The target is 2-amino-4-hydroxy-6-hydroxymethyldihydropteridine diphosphokinase from Acidithiobacillus sulfuriphilus.

Target sequence: MWGCRLSAVPARPERALVALGLGSNHAPERHLLHALAALAHDFAPLRLAAPVVGPDTLHGGADYANWVCSFVTDWPEERLRSRLQALEQACHRQKGAAVTLDVDLLYFAGADGVRCHRQCLEPYWLAGLAQLLPEERPEPKGANFAERWRAMQALGKVDLRPWWAWACNGLSPLA

Starting antibody Fv, numbered sequentially along each chain: VH: EVQLQQSGPVLVKPGASVKISCKASGYTFTDYAMHWVRQSNGKSLEWIGRINPGDGSTSYKHNFKDKASLTVDKSSSTAYMELHSLTSEDSAVYYCARGSPEYWGQGTTLTVSS VL: QAVVTQESALTTSPGETVTLTCRSSTGAGDDLVEVNWVQEKPDHLFTGLIAGNSYREPGVPARFSGSLIGDKAALTITGAQTEDEAIYFCALPHLFTTVFGGGTKLTVL

The predicted pose of the binder on its target:
């Protein structure tokens, strides 16, 4: 029964609930804000979590800033991924090996079900997912994002700080 | 299918104001920003501004900030652009557009004639 | 204050491959962002062709393709047809705004 279309009226494009993870360890105040402005060019509303900063435990580089946003769209997943690749390409044209912008499709809930990124449960994504999509479930029969975030905090494994350069205003810089 | 249906052509005198409508159908109006663009007789395209239909917030190109006012009516899925203090230099075709822009209205011809 | 440059006009023949280019000149020095391509046919009929540099919009013929070549965006028509005679604009989202190129008139003889 799940996923069946119920209407014979002229079809609207199927709507999907989306969450993106934006990451940067090189001039994140420039690159993350640019990416969010670009997304707000098309999508309204664009919901933003409080951004976080943490260590680059994989390569020992500069700290990463990570920002989760969410929106609803009728874009196919393929089109959305093409847009995300273009955003990264625009930022990766800069010199150096540092990561100016990574954009991950963390969560895509459409008519055909839910898809989650392998890393959506990492602390630097889960904090924002729990804030924006507290009742959404990465797995149909598993805990929702809010429950998973509380469990992770209870274990004391979180090495993240607020990245509060302008996040304390609560207002989107994209308006 | 996505459609943006604009109001018909307008002929006005200098100094007048005009309100152009853009009715959206085939998608959820509040999911996307609406943009306004004009095309002058030189065939050039000029971005005027955009509006967030969910909260009504707007952004304008600096030279249109006092010329244009963007609004929406969510209940009718209609965006509006009001143009103020018209001169002959404002004669152009005006478009609403969604997205990057992938969908365009059919255009509204504005003629400002003394 | 970005300046977006396109060829003003190009002429091709049916069956030939033609490439239109779009270049942004800004003070930032890192000029390529997302580039979208829009077609204007007679009677002010605007249609989106390419989004995000290379994504072909639904219903757009496969002979249209978008790419980045060096510091330019390119729209390539492989096997041009007479109905492809139109004006082609590149559109660059820039923060909350859009900057349009001047448009390329494509003539297919």
């Amino acid at each position: 029964m799940w996923g069946c279309r119920l209407s014979a009226v002229p079809a609207r494009p199927e709507r999907a609930l989306v969450a993106l993870g934006l990451g940067s360890n090189h001039a994140p105040e420039r690159h993350l804000l640019h990416a969010l402005a670009a997304l707000a060019h098309d999508f309204a509303p664009l919901r933003l979590a409080a951004p976080v900063v943490g260590p680059d435990t994989l390569h020992g580089g500069a700290d990463y800033a990570n920002w989760v946003c969410s929106f609803v769209t009728d874009w196919p997943e393929e089109r959305l991924r093409s847009r995300l690749q273009a955003l990264e390409q625009a930022c990766h044209r800069q010199k150096g090996a540092a990561v100016t912008l990574d954009v991950d499709l963390l969560y895509f809930a459409g008519a055909d079900g839910v898809r989650c990124h392998r890393q959506c449960l990492e602390p630097y994504w889960l904090a924002g997912l729990a804030q924006l999509l507290p009742e959404e479930r990465p797995e149909p029969k598993g805990a929702n994002f809010a429950e998973r975030w509380r469990a992770m905090q209870a274990l004391g494994k979180v090495d993240l700080r607020p990245w509060w350069a302008w996040a304390c205003n609560g207002l989107s810089p994209l308006a | 299918e996505v459609q943006l249906q604009q109001s018909g052509p307008v002929l006005v005198k200098p100094g007048a104001s005009v309100k152009i409508s853009c009715k959206a159908s085939g998608y959820t109006f509040t999911d996307y920003a609406m943009h306004w663009v004009r095309q002058s007789n030189g065939k050039s395209l000029e971005w005027i501004g955009r509006i967030n239909p969910g909260d009504g917030s707007t952004s304008y190109k600096h030279n249109f900030k006092d010329k244009a006012s963007l609004t929406v009516d969510k209940s009718s899925s209609t965006a509006y652009m009001e143009l103020h203090s018209l001169t002959s230099e404002d004669s152009a075709v005006y478009y609403c557009a969604r997205g990057s822009p992938e969908y365009w209205g059919q255009g509204t011809t504005l003629t400002v004639s003394s | 204050q970005a300046v977006v440059t396109q060829e003003s006009a190009l002429t091709t023949s049916p069956g030939e491959t033609v490439t239109l280019t779009c270049r942004s000149s800004t003070g930032a020095g890192d000029d390529l962002v997302e580039v979208n391509w829009v077609q204007e046919k007679p009677d002010h009929l605007f249609t989106g062709l390419i989004a995000g540099n290379s994504y072909r919009e639904p219903g757009v013929p496969a002979r249209f393709s978008g790419s980045l070549i060096g510091d330019k965006a390119a729209l390539t028509i492989t096997g041009a047809q007479t109905e492809d005679e139109a004006i082609y604009f590149c559109a660059l989202p820039h923060l909350f705004t859009t900057v349009f190129g001047g448009g390329t008139k494509l003539t297919v003889l």

All structures and binding changes here are computed predictions, and none has been measured.

Q: Would heavy-chain Asp31→Glu + heavy-chain Gly99→Ala + light-chain Gly52→Glu strengthen the predicted grip? Asp31 forms a salt bridge with target Arg15, shares a backbone hydrogen bond with Ala44 and rests against Val72. Gly99 grazes target His41 and Asp42, and Gly52 grazes Ser82 and Ala86.

A: No, the predicted grip is far weaker, and the starting design remains the parent sequence. The variant cannot be placed reliably. All three side chains grow, so crowding is possible.

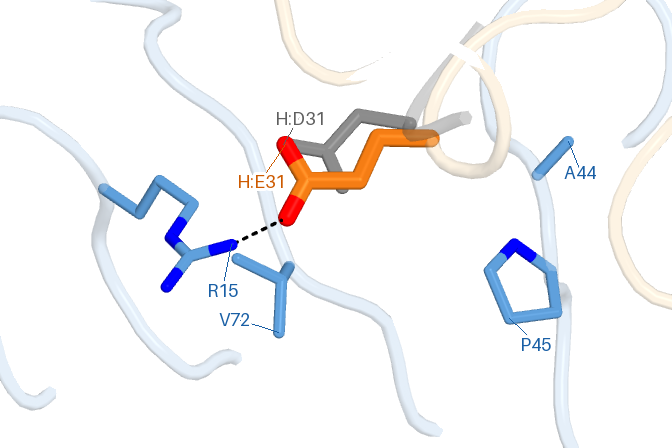
Heavy-chain Asp31→Glu near target Arg15, Ala44 and Val72, with the old side chain gray, the new one orange and target residues blue. The close-ups each come from a single predicted structure, whose polar contacts are dashed; the description keeps to bonds found in a majority of the models.

Q: Which is predicted to bind more strongly, the parent sequence or heavy-chain Ala33→Gly + heavy-chain Arg98→His + light-chain Phe96→Tyr? Ala33 bonds backbone to backbone with target Asp42, Arg98 pairs with target Asp74 while lying near Arg79, and Phe96 touches target Ala37.

A: The parent sequence, by a wide predicted margin. No dependable pose emerges. Histidine, shorter and mostly neutral, probably replaces arginine's salt bridge poorly.

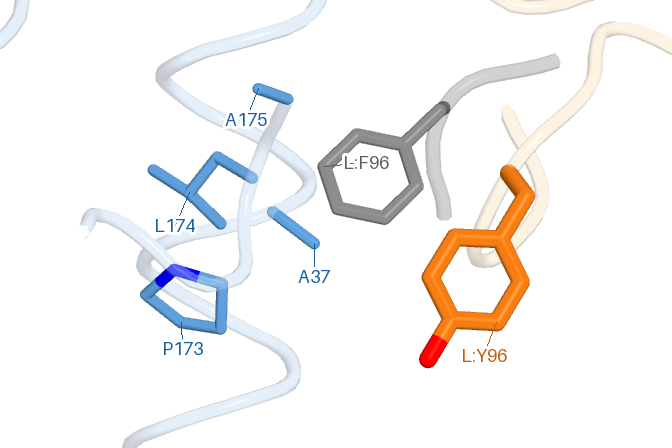
Light-chain Phe96→Tyr, overlaid on the parent's pose, near target Ala37 and Leu174.

Q: Does heavy-chain Tyr32→Phe + heavy-chain Glu102→Asp + light-chain Tyr55→Phe damage the modelled interface? Tyr32 lies against target Phe43, Asp74 and Trp75 and hydrogen-bonds to Thr73 and Asp74. Glu102 bonds to target Trp75 and pairs with Arg79, while Tyr55 covers target Glu78, Arg79 and Ser82.

A: Yes, predicted binding suffers greatly. Two hydroxyls disappear and an acid shortens, but with the pose uncertain, the cause is unclear.

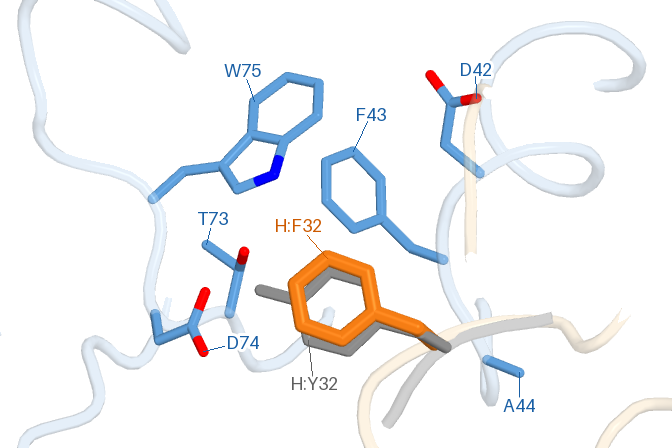
Heavy-chain Tyr32→Phe near target Phe43, Thr73, Asp74 and Trp75.

Q: Is predicted binding gained or reduced with heavy-chain Asp31→Tyr + Tyr32→Phe + Arg98→Glu? Asp31 pairs with target Arg15, and Tyr32 and Arg98 both hold target Asp74.

A: Sharply reduced, with no trustworthy pose predicted. The changes remove the charged partners of target Arg15 and Asp74, and the new glutamate may repel Asp74.

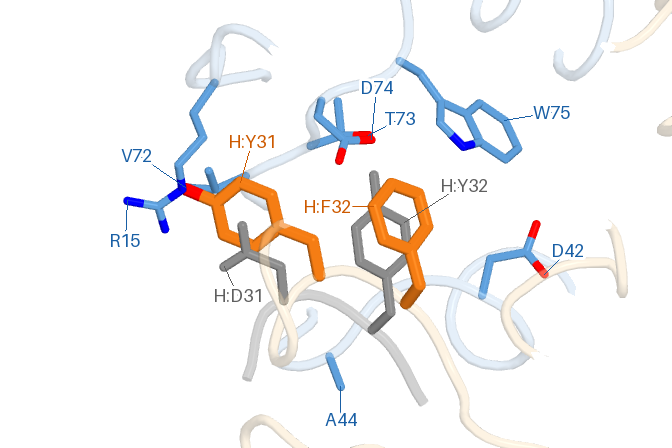
Heavy-chain Tyr32→Phe and Asp31→Tyr, overlaid on the parent's pose, near target Arg15 and Asp74.

Q: Would heavy-chain Glu102→Ala + light-chain Asp31→Asn + light-chain Glu57→Gln tighten the predicted grip? Both glutamates form salt bridges with target Arg79, whereas this Asp31 has no lasting contact.

A: No, the predicted grip weakens greatly, and the pose is unresolved. Removing both acidic partners of target Arg79 together is a plausible cause.

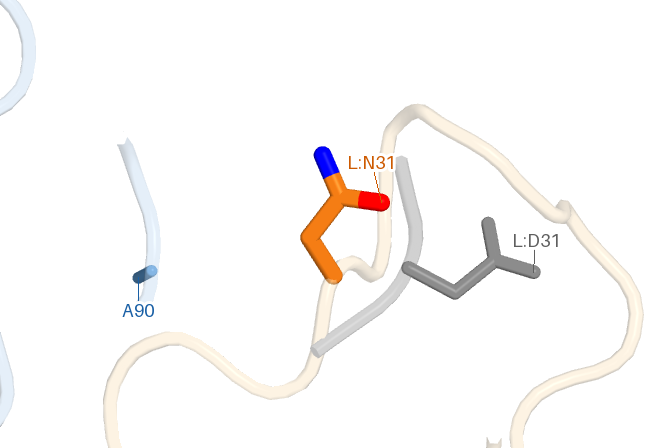
Light-chain Asp31→Asn, overlaid on the parent's pose, near target Ala90.

Q: How does heavy-chain Gly26→Ile + heavy-chain Asp31→Gln + light-chain Tyr55→Arg compare with the parent sequence? Gly26 brushes target Arg12, Asp31 pairs with target Arg15, and Tyr55 lies across target Glu78, Arg79 and Ser82.

A: The parent sequence is predicted to bind much more strongly, and the variant has no clear placement. Glutamine cannot form the salt bridge, and the new arginine may be repelled by target Arg79.

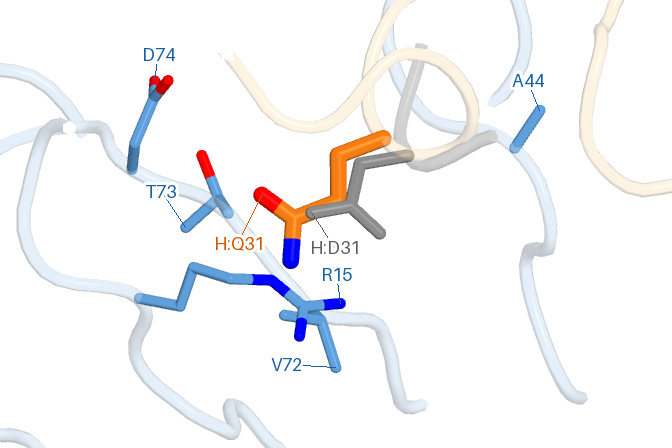
Heavy-chain Asp31→Gln, overlaid on the parent's pose, near target Arg15 and Ala44.

Q: Does heavy-chain Thr30→Leu + heavy-chain Glu102→Ile + light-chain Leu32→Arg harm the modelled interface? Thr30 skims target Ala44 and Pro45, Glu102 holds target Trp75 and Arg79, and Leu32 skims target Ala90.

A: Yes, predicted binding suffers. The pose shifts, with Arg32 reaching target His34, Cys91 and the Leu87 backbone, and light-chain Tyr55 bonding to Arg79. Leu30 still only skims, Ile102 loses contact, and heavy-chain Thr28 and Tyr32 lose hydrogen bonds to target Arg15 and Thr73. The new contacts apparently cannot repay these losses.

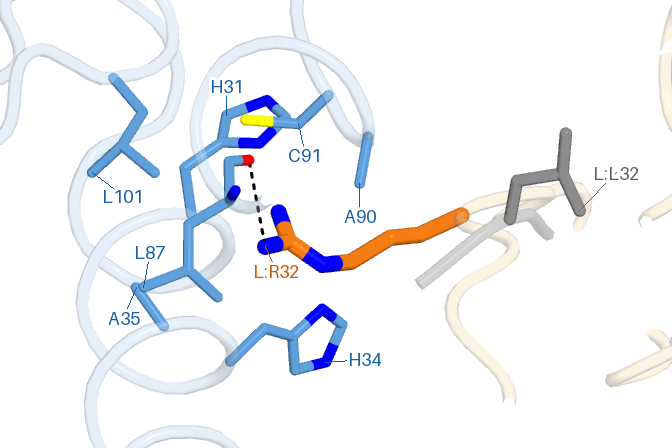
Light-chain Leu32→Arg, with the old binder overlaid on the new pose, near target His34, Leu87 and Cys91.

Q: Does predicted binding rise or fall with heavy-chain Gly26→Val + Tyr27→Trp + Asp31→Val? The first two sit at the fringe, by target Arg12 and Asp74 respectively, and Asp31 pairs with target Arg15.

A: It falls steeply in the prediction, leaving no reliable pose. The first heavy-chain loop gives up its salt bridge, and the added bulk may also distort it.

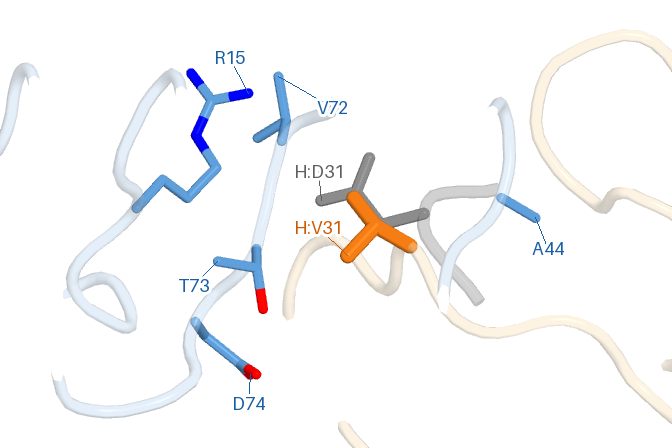
Heavy-chain Asp31→Val near target Arg15, Ala44 and Val72.

Q: Would heavy-chain Asp31→Phe + heavy-chain Arg98→Asn + light-chain Pro93→Thr strengthen the predicted grip? Asp31 and Arg98 pair with target Arg15 and Asp74, and Pro93 rests against target His41.

A: No, the predicted grip weakens, and the pose is doubtful. Neutral replacements for two salt-bridging residues could explain this, leaving the threonine's effect unknown.

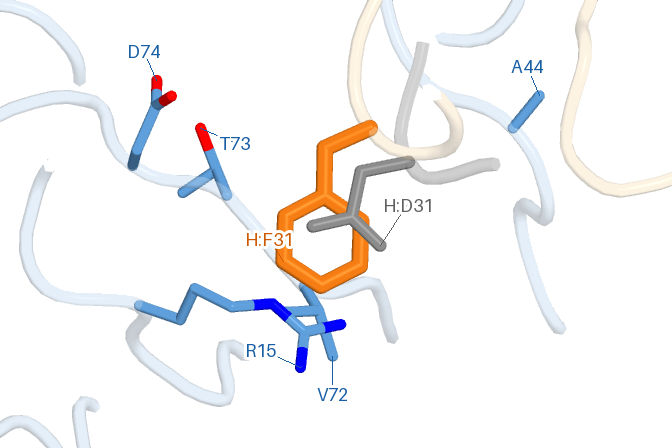
Heavy-chain Asp31→Phe, overlaid on the parent's pose, near target Arg15 and Val72.

Q: Which is expected to bind more strongly, the parent sequence or light-chain Pro93→Ile? This proline, in the third light-chain loop, touches target His41.

A: The variant is predicted to be stronger and becomes the parent sequence. Ile93 keeps the His41 contact. Heavy-chain Ser100 gains a backbone hydrogen bond to target Asp42 and light-chain Asp31 pairs with target Arg30, although light-chain Thr97 loses its backbone bond to His41. Isoleucine may fit the histidine ring better, or free the loop from proline's constraint.

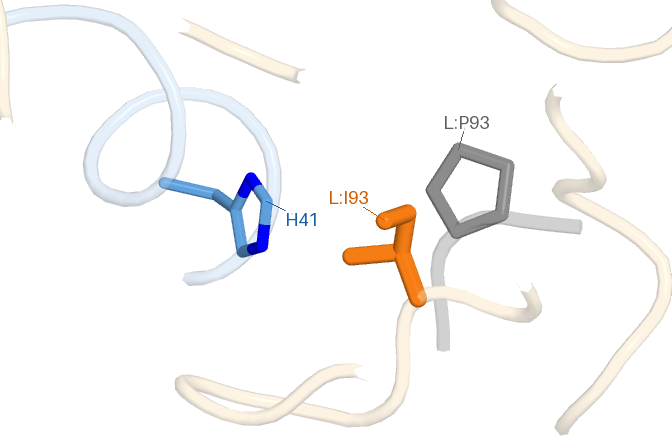
Light-chain Pro93→Ile beside target His41.

Q: Does light-chain Ala28→Phe damage the modelled interface? This alanine, in the first light-chain loop, has no persistent target contact.

A: Yes, predicted binding suffers. Phe28 finds no partner either. Its loop gains contacts with target Arg30 and His31, but heavy-chain Arg98 loses target Asp74, and Ser100 loses its bonds to Asp42. The bulky ring may rearrange the loop at the expense of central contacts.

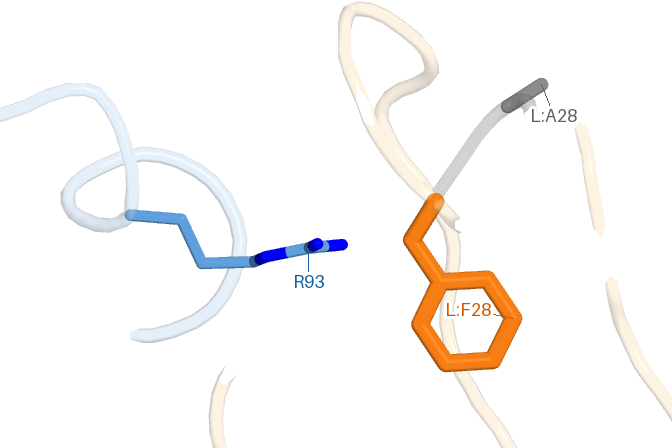
Light-chain Ala28→Phe near target Arg93.

Q: Is predicted binding gained or reduced with heavy-chain Tyr32→Phe + heavy-chain Glu102→Asp + light-chain Asp30→Glu? Tyr32 nestles by target Phe43 and Trp75 and bonds to Thr73 and Asp74. Glu102 pairs with target Arg79, and Asp30 grazes target His92.

A: Predicted binding is gained, and all three changes carry forward. Phe32 fits against the same target residues without hydrogen bonds, Asp102 brushes target Trp75, and Glu30 brushes Gln94. Light-chain Asp31 and Phe96 lose target Arg30 and Ala37, so the contacts do not explain the gain. Both heavy-chain changes also appeared in the third trial, suggesting that Tyr55→Phe or the different background mattered there.

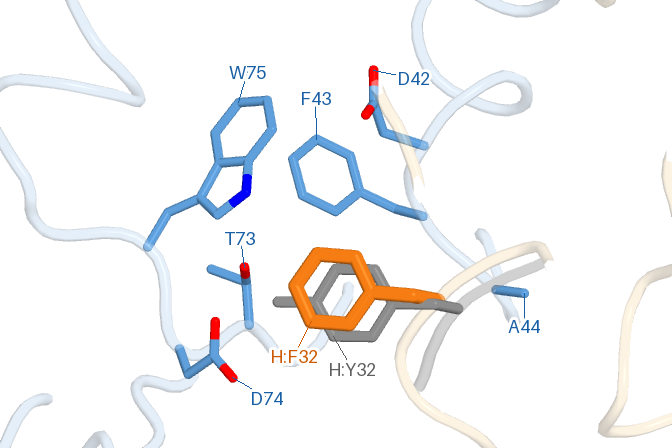
Heavy-chain Tyr32→Phe among target Phe43, Thr73, Asp74 and Trp75.

Q: Would light-chain Leu32→Val + Glu57→Leu + Phe96→Leu strengthen the predicted grip? Leu32 skims target Ala90, Glu57 pairs with target Arg79, and Phe96 now touches target Ala40 and Leu174.

A: Yes, the predicted grip is far stronger, and this becomes the parent sequence. Val32's backbone bonds to target Arg93, Leu57 lies along Arg79, and Leu96 settles against Ala37 and Ala40. Light-chain Val33 gains target Ala38, while light-chain Glu34 loses Ala86. Smaller hydrophobic side chains may seat the loops closer to the target's helices, though no single change can be credited.

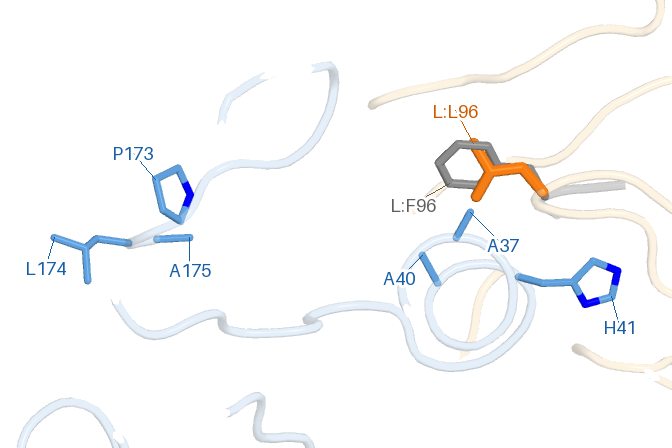
Light-chain Phe96→Leu near target Ala37, Ala40 and Leu174.

Q: How does heavy-chain Ser100→Arg compare with the parent sequence? This serine, in the third heavy-chain loop, hydrogen-bonds to target Asp42 and Arg79.

A: The parent sequence is predicted to bind far more strongly. Arg100 touches target Trp75 but loses those bonds and brings positive charge near Arg79. The pose shifts, pulling heavy-chain Thr28 off target Arg15 and Phe32 off Phe43 and Thr73. Arginine's size and charge both seem ill-suited here.

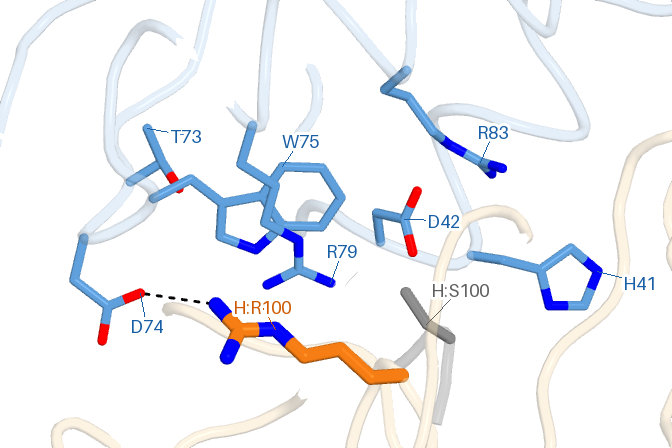
Heavy-chain Ser100→Arg near target Asp42, Trp75 and Arg79.

Q: Does heavy-chain Asn52→Asp + light-chain Asp31→Leu + light-chain Gly52→Ala harm the modelled interface? Asn52 touches target Ala44, Asp31 hydrogen-bonds to target His34, and Gly52 grazes target Ser82.

A: No, predicted binding holds about level, and the parent sequence stays. Asp52 keeps the Ala44 contact, Leu31 only brushes His34, and Ala52 meets Ser82 more fully. Small gains and losses may cancel.

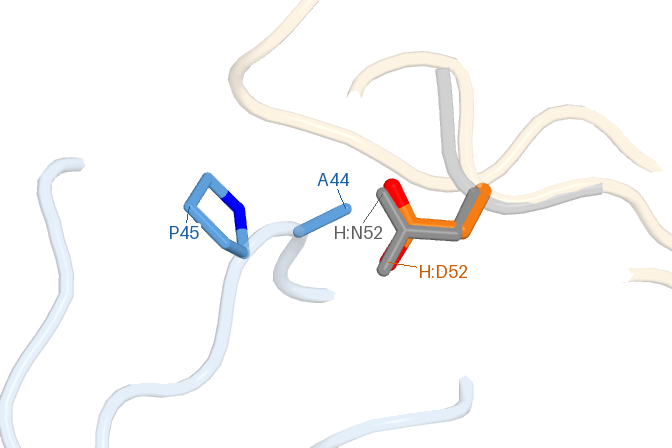
Heavy-chain Asn52→Asp near target Ala44 and Pro45.

Q: Does predicted binding rise or fall with heavy-chain His35→Tyr + Asn52→Leu + Gly99→Phe? His35 rests against target His41 and bonds to its backbone, Asn52 touches target Ala44, and Gly99 skims target His41 and Asp42.

A: Predicted binding falls sharply. The antibody takes a different pose, with Tyr35 out of contact, Leu52 on target Cys168 and Phe99 on Trp164 and Ala167. The original site probably lacks room for the larger rings.

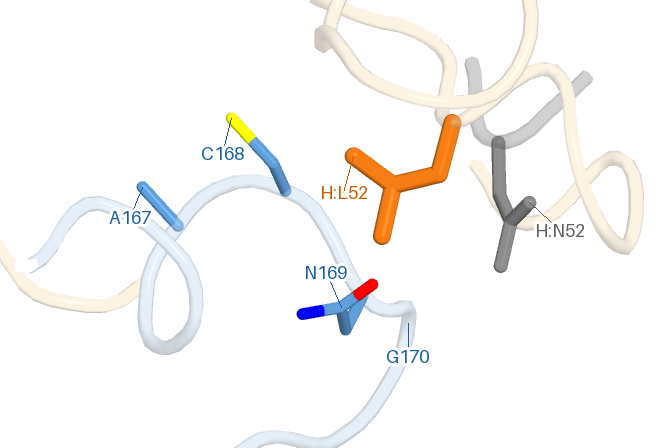
Heavy-chain Asn52→Leu, with the old binder overlaid on the new pose, near target Ala167 and Cys168.

Q: Would heavy-chain Gly26→Leu tighten the predicted grip? The glycine makes only glancing contact with target Arg12.

A: No, predicted binding stays roughly where it was, and the change is not kept. Leu26 merely brushes target Arg12 and Pro13, probably too exposed to contribute.

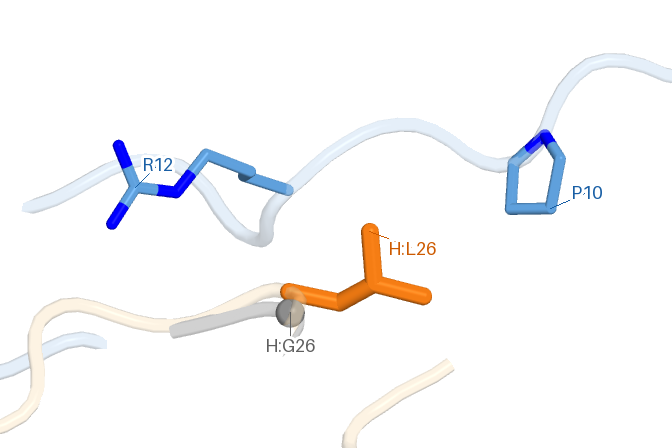
Heavy-chain Gly26→Leu near target Pro10 and Arg12.

The best design comes from the thirteenth trial and is predicted to bind far better than the start, with a confidently modelled interface. It carries heavy-chain Tyr32→Phe + Glu102→Asp and light-chain Asp30→Glu + Leu32→Val + Glu57→Leu + Pro93→Ile + Phe96→Leu.

Final sequence: VH: EVQLQQSGPVLVKPGASVKISCKASGYTFTDFAMHWVRQSNGKSLEWIGRINPGDGSTSYKHNFKDKASLTVDKSSSTAYMELHSLTSEDSAVYYCARGSPDYWGQGTTLTVSS VL: QAVVTQESALTTSPGETVTLTCRSSTGAGEDVVEVNWVQEKPDHLFTGLIAGNSYRLPGVPARFSGSLIGDKAALTITGAQTEDEAIYFCALIHLLTTVFGGGTKLTVL

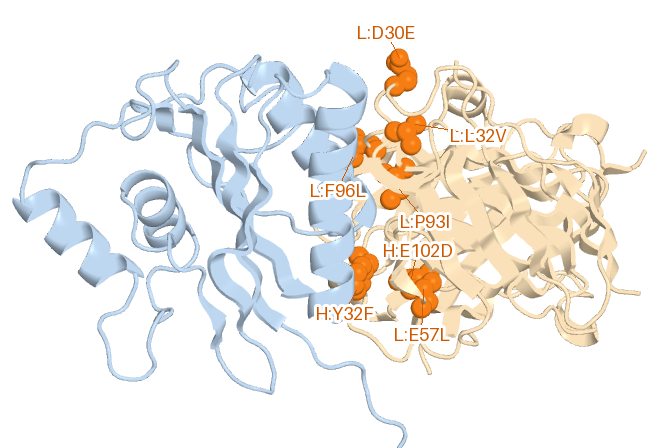
The final complex, with the target pale blue, the binder pale orange and side chains that differ from the start as orange spheres.

The predictions favor a heavy chain that matches the target's charges: Asp31 for target Arg15, Arg98 for Asp74, and an acid at position 102, which pairs with Arg79 in the final model. Every trial that replaces heavy-chain Asp31 or Arg98 fares worse, although neither is changed alone. Heavy-chain position 32 suits an aromatic ring by target Phe43 and Trp75, with no hydroxyl required. Around target His41 and Asp42, the favored heavy-chain residues are His35 and the small Ala33, Gly99 and Ser100.

On the light chain, the predictions favor aliphatic side chains: Ile93 against target His41, Leu96 against Ala37 and Ala40, Leu57 along Arg79, and valine at position 32. Light-chain Glu34 and Tyr55 remain beside target Arg83 and Arg79. The modelled results argue against adding positive charge near target Arg79, removing both of its acidic partners, or placing large rings at light-chain position 28 or beside target His41.